Client: The target is a GTP-binding protein from Clostridium: MSIKLSELKNDDMLLVGENLVISKEDFVKEIKEHEGKEVYTTTEYKASIDAKDMLESAIDCEASNMYEDWEYDVWDDITEEDINELQNVIDRILGESRNIAYIADNKVEIDI

The starting nanobody, numbered sequentially along its chain, is: EVQLVESGGGLVQAGGSLRLSCVASGITIGNEQLAWYRQPPGNERDWVATIYKTLAIEADSVKGRFTVSRDNAKNTLYLQMNSLEPEDTATYYCWDYDNDIWGQGTLVTVSS

Folding the sequences together gives this model.
Amino acid sequence: MSIKLSELKNDDMLLVGENLVISKEDFVKEIKEHEGKEVYTTTEYKASIDAKDMLESAIDCEASNMYEDWEYDVWDDITEEDINELQNVIDRILGESRNIAYIADNKVEIDI
Amino acid sequence: EVQLVESGGGLVQAGGSLRLSCVASGITIGNEQLAWYRQPPGNERDWVATIYKTLAIEADSVKGRFTVSRDNAKNTLYLQMNSLEPEDTATYYCWDYDNDIWGQGTLVTVSS
């Protein structure tokens, strides 16, 4: 189902053509530049990385170079505090200004 | 020389109506992307409405109350303003996207 341009709010973020993301307000300032392009509404996605999952992947990979059951020995030594500290670093890195993707949602009809 | 001249502003009581005009010279407006902006006292210019071909769209804050239109025979852009509120007090400008030309503005004052 599509949604009419007139039904959107000024600050709604639109995907215009293949990879341009701009607000409705910015889109209407330059409609002529986008004539003939498909336009979609978007939803926000913020990246998320689970520290334990990330560490598990890395340990599993390195286990092929180590003695049998080495990965279990490593996990025995890892504390909840270790995981939390790693998670805090990951969250700080992802907290930088580029952690938002705009995912296409509904096709926008240019109805006026 | 391309010129845009706004008129129709004035003092009106809340709930009243005004029609602003923007007469163009030196261009034929039929193919132009045109817009109305307003600048409230002490604030930046805000987008009000845009018209391009059959598309006419108004900002959220004025939707349902203001209507942008044009008369190509008179080479004139219009803004019909109904149900005016004190928050609509501003200098109103017309803008020609294609030439990046602004009019000098017309003051609208809405008293309570």

Consultant: All the structures and binding changes we discuss are computed predictions rather than observations.

Client: In the first step, do the binder substitutions Tyr52→Lys and Ile57→Phe help or hurt?

Consultant: They hurt predicted binding badly. In the baseline's CDR2, Tyr52 rests against target Ile31 and Lys32 and hydrogen-bonds to Glu35, while binder Ile57 sits against target Leu5, Lys24 and Val28. The variant has no reliable placement, so I can only infer that lysine is unwelcome beside Lys32 or phenylalanine is too bulky.

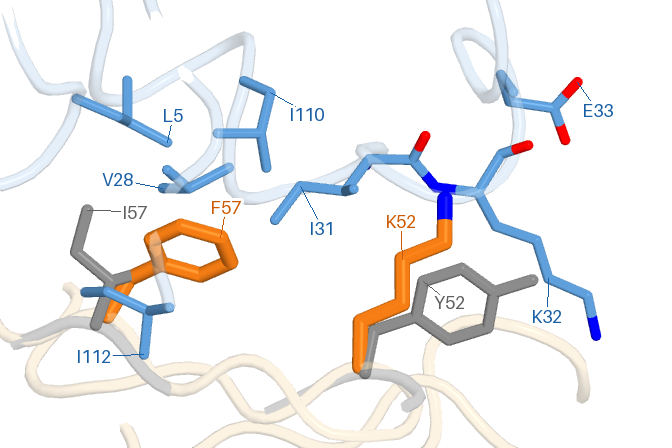
Tyr52→Lys and Ile57→Phe are overlaid on the baseline pose near target Val28, Ile31 and Lys32, with old side chains gray, new ones orange and target residues blue. Only one of the repeated predictions is pictured each time, with dashes for its possible hydrogen bonds; the discussion ignores those that don't recur across predictions.

Client: True or false: relative to the baseline, Leu55→Ala, Ala56→Leu and Ile57→Val would favor binding.

Consultant: False; they are predicted to disfavor it strongly. Binder Leu55 nestles against target Ile31, Ile110 and Ile112, whereas binder Ala56 only grazes Ile112. No dependable complex emerges, but shortening side chains 55 and 57 plausibly strips away hydrophobic contact.

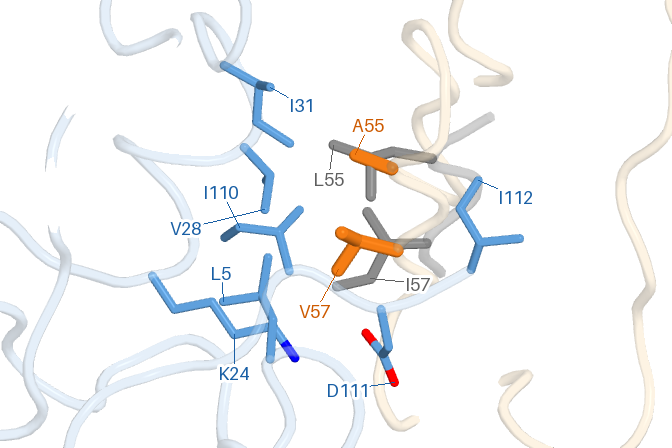
Leu55→Ala and Ile57→Val appear with target Leu5, Val28, Ile31 and Ile112.

Client: True or false: Thr54→Ser with Tyr97→Trp changes binding very little.

Consultant: True, as modelled, so the baseline stays. Binder Ser54 gains a hydrogen bond to the backbone of target Asp111. In CDR3, Trp97 loses tyrosine's hydrogen bond to target Glu33 but bonds to the Lys29 backbone and lies against Glu30, Lys32 and Glu33. Gains and losses may cancel.

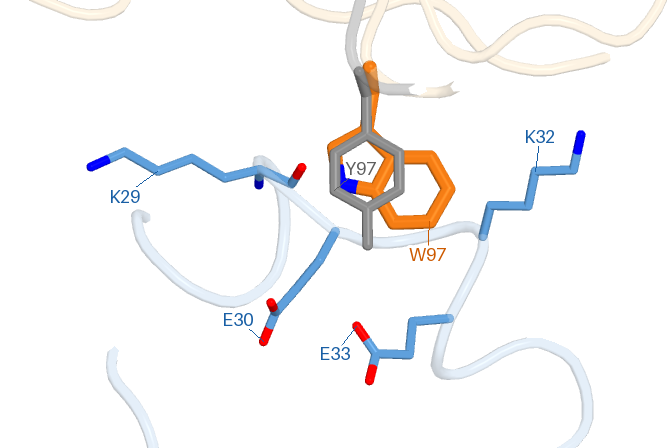
Tyr97→Trp appears with target Lys29, Glu30, Lys32 and Glu33.

Client: Do Asn31→Glu, Tyr52→Phe and Ala56→Ile help or hurt?

Consultant: They hurt, with a large predicted loss. In CDR1, Asn31 uses its backbone to hydrogen-bond to target Lys32. Phenylalanine lacks the hydroxyl that binder Tyr52 offers target Glu35, which may contribute, but the variant's position is too uncertain to assign blame.

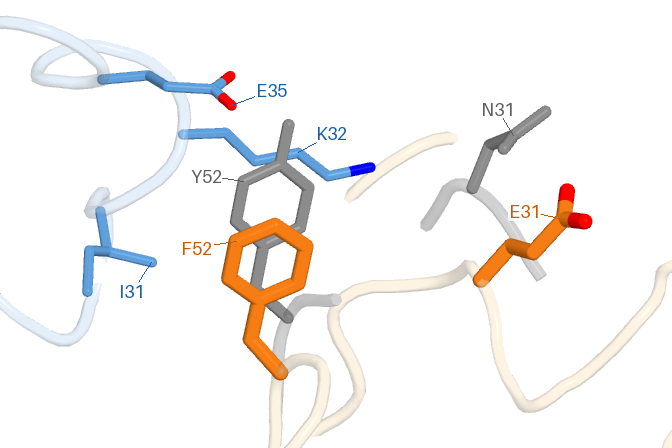
Tyr52→Phe and Asn31→Glu appear with target Ile31, Lys32 and Glu35.

Client: True or false: Tyr97→Thr with Asp98→Tyr would favor binding.

Consultant: False; expected binding falls sharply. Binder Tyr97 lies against target Glu30 and Glu33, and binder Asp98 forms a salt bridge with target Lys32. The variant finds no clear fit, perhaps because it gives up both the ring at 97 and the charge at 98.

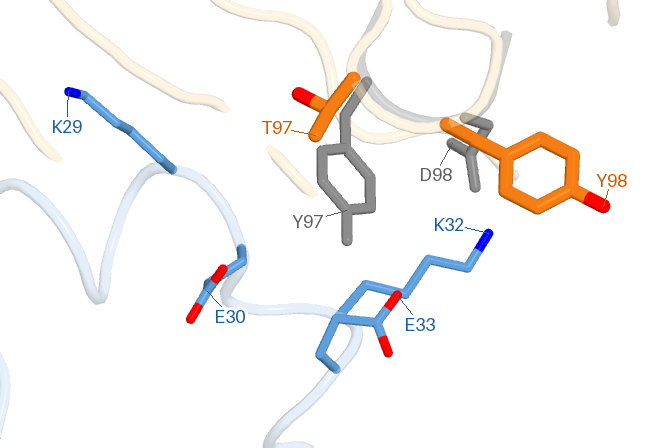
Tyr97→Thr and Asp98→Tyr are overlaid on the baseline pose near target Glu30, Lys32 and Glu33.

Client: True or false: Tyr52→His with Ala59→Lys makes little difference.

Consultant: False; predicted binding deteriorates greatly, and the new contacts are uncertain. Histidine may be too short to reach target Glu35 as tyrosine does. Binder Ala59 just brushes target Asn10, and a lysine there could be repelled by neighboring Lys9.

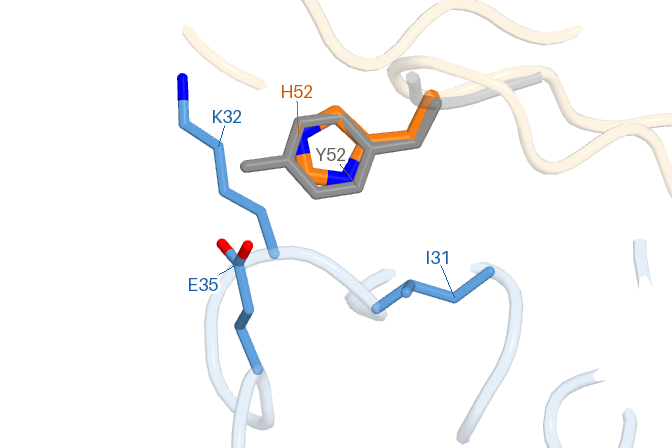
Tyr52→His is overlaid on the baseline pose near target Ile31, Lys32 and Glu35.

Client: Do Tyr52→Lys, Ile57→Phe and Tyr97→Lys together help or hurt?

Consultant: They hurt severely in the prediction. This repeats the first step with an added lysine near target Glu30 and Glu33. Those charges look complementary, yet the addition does not restore a credible complex.

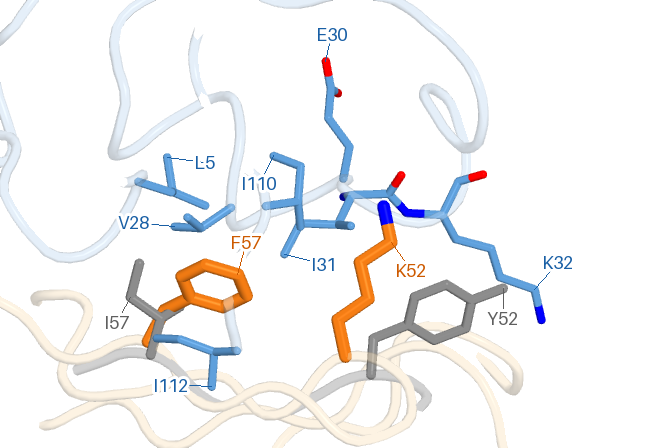
Tyr52→Lys and Ile57→Phe are overlaid on the baseline pose near target Leu5, Val28, Ile31 and Lys32.

Client: True or false: Ala56→Met with Ile57→Leu would favor binding.

Consultant: False; computed binding is about unchanged. Binder Met56 makes no lasting contact, while Leu57 keeps target Leu5 and trades Lys24 and Val28 for Ser6. A similarly sized side chain seems tolerable at 57, but neither substitution is kept.

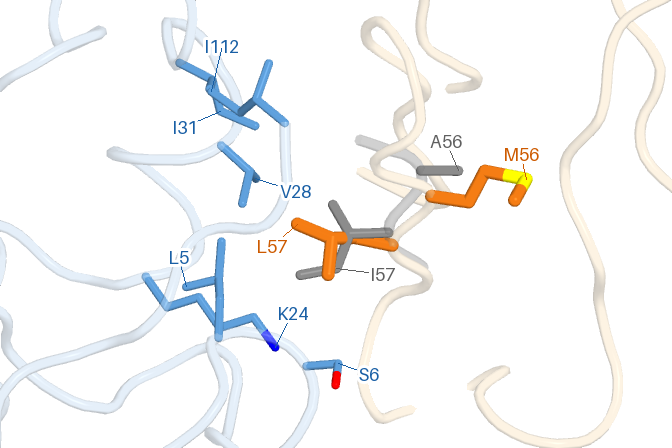
Ile57→Leu and Ala56→Met appear with target Leu5, Ser6, Val28 and Ile112.

Client: True or false: Leu55→Ser, Ile57→Leu and Ala59→Val change binding very little.

Consultant: False; predicted binding deteriorates, with no trustworthy placement. Since Leu57 is tolerated in the previous step, suspicion falls on the others. A small, polar serine seems poorly suited to the target isoleucines around position 55, though Val59 may also matter.

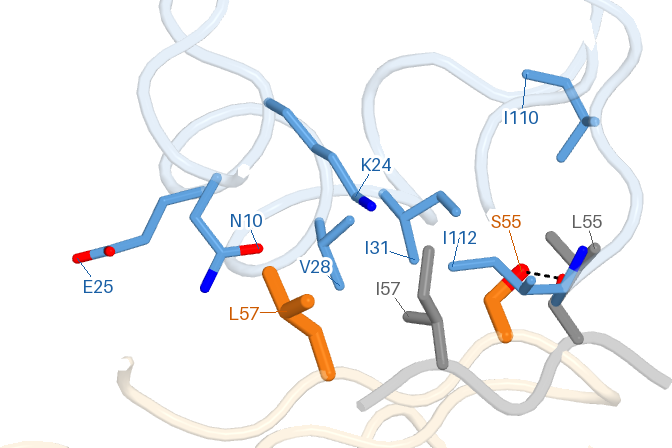
Ile57→Leu and Leu55→Ser appear with target Val28, Ile31, Ile110 and Ile112.

Client: Do Lys53→Arg and Thr54→Ser help or hurt?

Consultant: They hurt modelled binding. Binder Arg53 preserves the salt bridge to target Glu35, and binder Ser54 makes fuller contact with target Ile112 than threonine does. These contacts don't explain the decline.

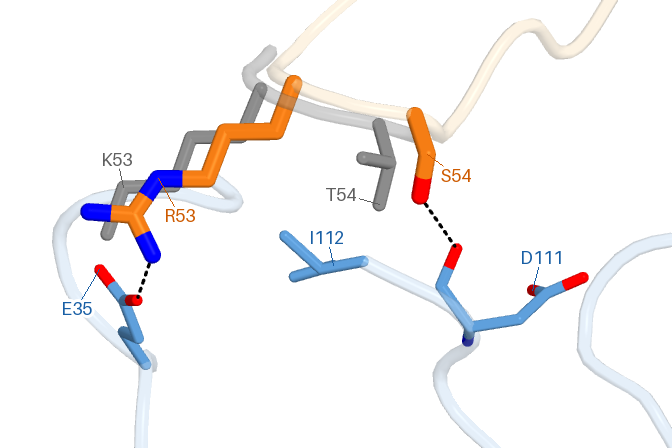
Lys53→Arg and Thr54→Ser appear with target Glu35, Asp111 and Ile112.

Client: True or false: Thr54→Phe with Trp95→Gln would favor binding.

Consultant: True, by prediction, and this becomes the baseline. Binder Phe54 only skims target Asp111, and Gln95 in CDR3 loses tryptophan's faint contact with target Lys29. Elsewhere, binder Trp47 gains contact with target Lys29 and binder Thr50 with target Val28, though binder Gln33 loses its bond to the Val28 backbone. The benefit may come indirectly, from the interface resettling.

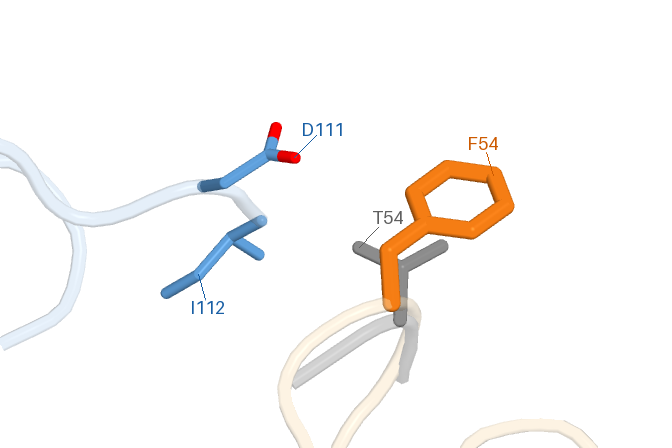
Thr54→Phe appears with target Asp111 and Ile112.

Client: True or false: against this baseline, Lys53→Tyr, Ile57→Ala and Tyr97→Arg change binding very little.

Consultant: False; expected binding is far weaker. The substitutions remove the salt bridge to target Glu35, most of the side chain touching target Leu5, Ser6 and Val28, and the ring beside target Glu33. Without a settled structure, I can't say which matters most.

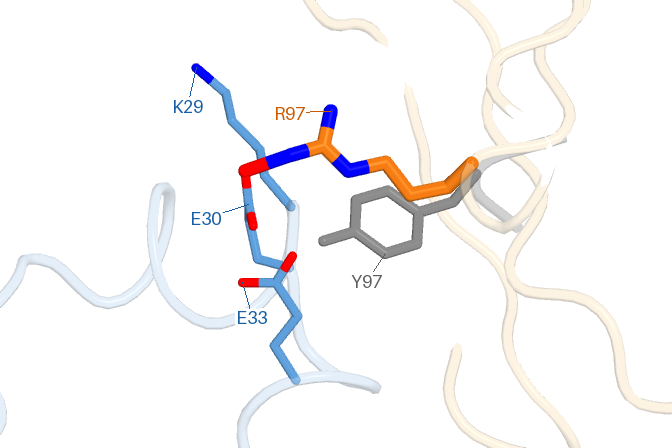
Tyr97→Arg appears with target Lys29, Glu30 and Glu33.

Client: Do Gln33→Asp, Phe54→Thr and Gln95→Trp help or hurt?

Consultant: They hurt predicted binding greatly. Two are reversions, leaving the starting design plus Asp33, which no longer sits convincingly on the target. In CDR1, Gln33 hydrogen-bonds to the target backbone at Lys29, Ile31 and Lys32. Aspartate is shorter and cannot donate hydrogen bonds to backbone carbonyls, so it probably breaks that network.

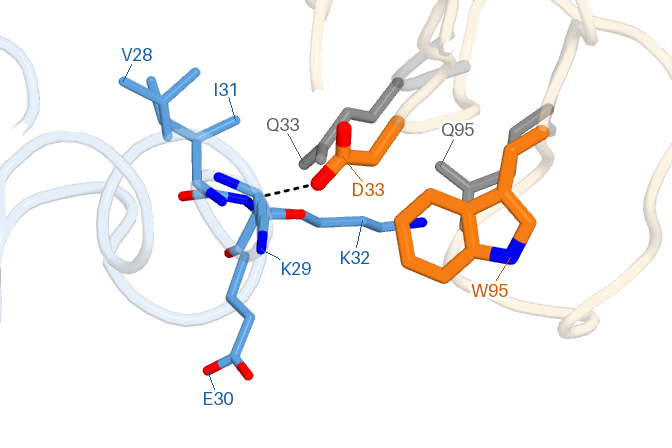
Gln33→Asp and Gln95→Trp appear with target Lys29, Ile31 and Lys32.

Client: True or false: Thr50→Val, Tyr52→Phe and Phe54→Tyr would favor binding.

Consultant: False; they are expected to disfavor it. Binder Val50 still meets target Val28, and binder Tyr54 hardly engages. Phe52 stays against target Ile31 and Lys32 but loses the Glu35 hydrogen bond and the Ile112 contact, making the missing hydroxyl a reasonable suspect. Binder Lys63 also comes near the like-charged target Lys24.

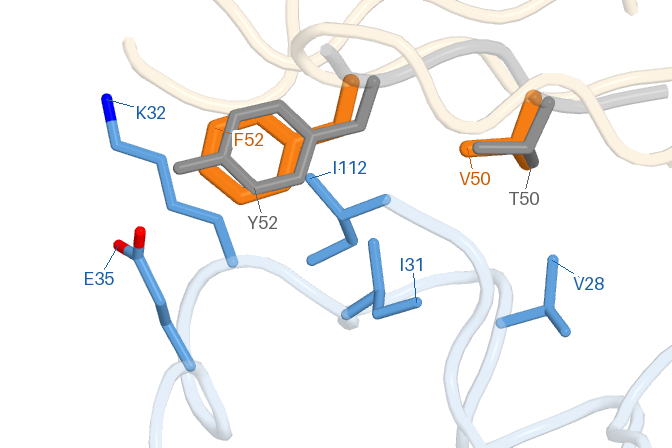
Tyr52→Phe and Thr50→Val appear with target Val28, Ile31, Glu35 and Ile112.

Client: True or false: Tyr52→His with Tyr97→Asn leaves binding much the same.

Consultant: False; computed binding deteriorates steeply. Each binder tyrosine combines broad contact with a hydrogen bond, to target Glu35 and Glu33 respectively. The smaller replacements may fail to do both, though their placement is unresolved.

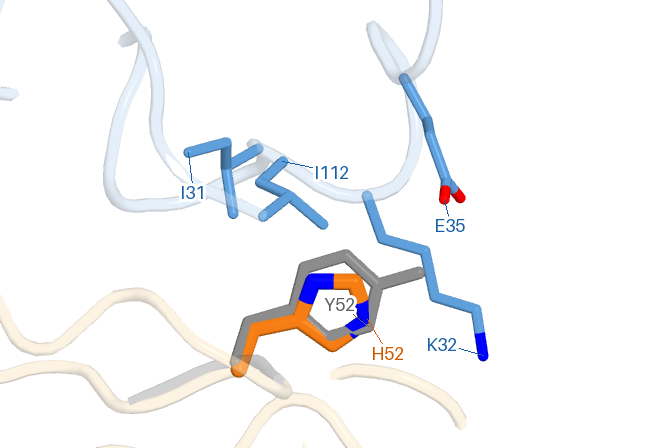
Tyr52→His is overlaid on the baseline pose near target Ile31, Lys32, Glu35 and Ile112.

Client: Do Lys53→Tyr and Phe54→Gly help or hurt?

Consultant: Neither, in the prediction, so the baseline stands. Binder Tyr53 gives up the salt bridge to target Glu35, and binder Gly54 makes only glancing contact. Binder Tyr52 and Leu55 also lose some packing. Apparently neither that salt bridge nor the ring at 54 is essential.

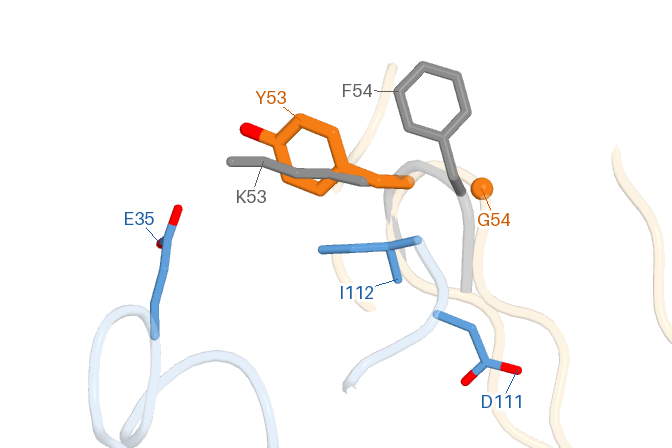
Lys53→Tyr and Phe54→Gly appear with target Glu35, Asp111 and Ile112.

Client: True or false: Ile57→Glu, Ala59→Thr and Tyr97→His would favor binding.

Consultant: True; predicted binding improves, and all three join the baseline. Binder Glu57 retains contact with target Leu5, Ser6 and Val28, adding a hydrogen bond to the Ser6 backbone and a salt bridge to Lys24. That may also ease repulsion between Lys24 and binder Lys63, now close by. Binder Thr59 gains a hydrogen bond to target Asn10, while binder His97 loses packing but keeps the bond to target Glu33. The new polar contacts plausibly explain the gain, though no single substitution can claim it.

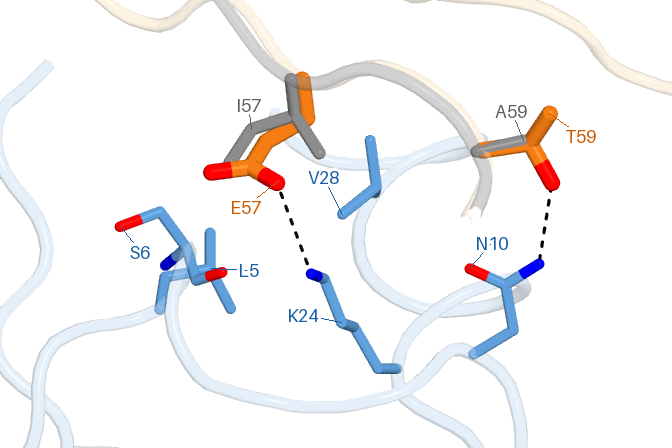
Ile57→Glu and Ala59→Thr appear with target Leu5, Ser6, Asn10, Lys24 and Val28.

Client: True or false: Tyr52→His with Leu55→Ile changes binding very little.

Consultant: False; modelled binding is far worse. Binder Tyr52 and Leu55 both press against target Ile31 and Ile112. A smaller ring and a differently branched neighbor may disrupt this shared cluster, although the variant gives no firm structure to check.

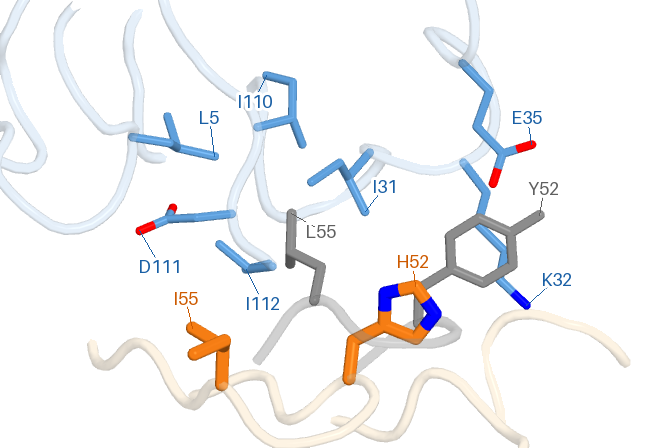
Tyr52→His and Leu55→Ile appear with target Ile31, Lys32, Glu35 and Ile112.

Client: Which design is best overall?

Consultant: The one carrying Thr54→Phe, Ile57→Glu, Ala59→Thr, Trp95→Gln and Tyr97→His. It is predicted to bind far better than the start, with moderate confidence in its interface: EVQLVESGGGLVQAGGSLRLSCVASGITIGNEQLAWYRQPPGNERDWVATIYKFLAEETDSVKGRFTVSRDNAKNTLYLQMNSLEPEDTATYYCQDHDNDIWGQGTLVTVSS

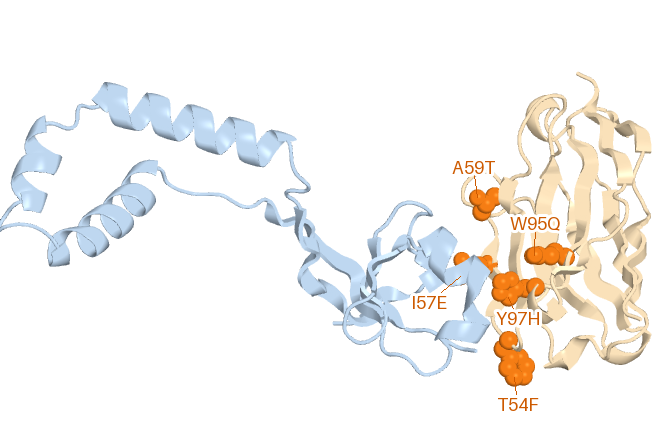
The whole final complex shows the target in pale blue, the binder in pale orange and side chains that differ from the start as orange spheres.

Client: What does this target want from a binder?

Consultant: The predictions favor hydrophobic contact bordered by well-matched polar groups. Binder Tyr52 and Leu55 cover target Ile31 and Ile112, with the tyrosine also bonding to Glu35. Binder Gln33 offers an amide to the target backbone, and binder Asp98 pairs with target Lys32. The framework's aromatic Tyr37 and Trp47 lie along the target helix around Lys29, though neither is varied.

The favored combination adds an acid at binder 57 facing target Lys24, a small hydroxyl-bearing residue at 59 for target Asn10, and a hydrogen-bonding ring at 97 near target Glu33. Binder positions 54 and 56 seem less demanding.

The predictions argue against replacing Tyr52 or Leu55, putting aspartate at 33, or dropping the ring at 97. Every such variant fares worse, although each includes other substitutions, so the individual causes remain inferences.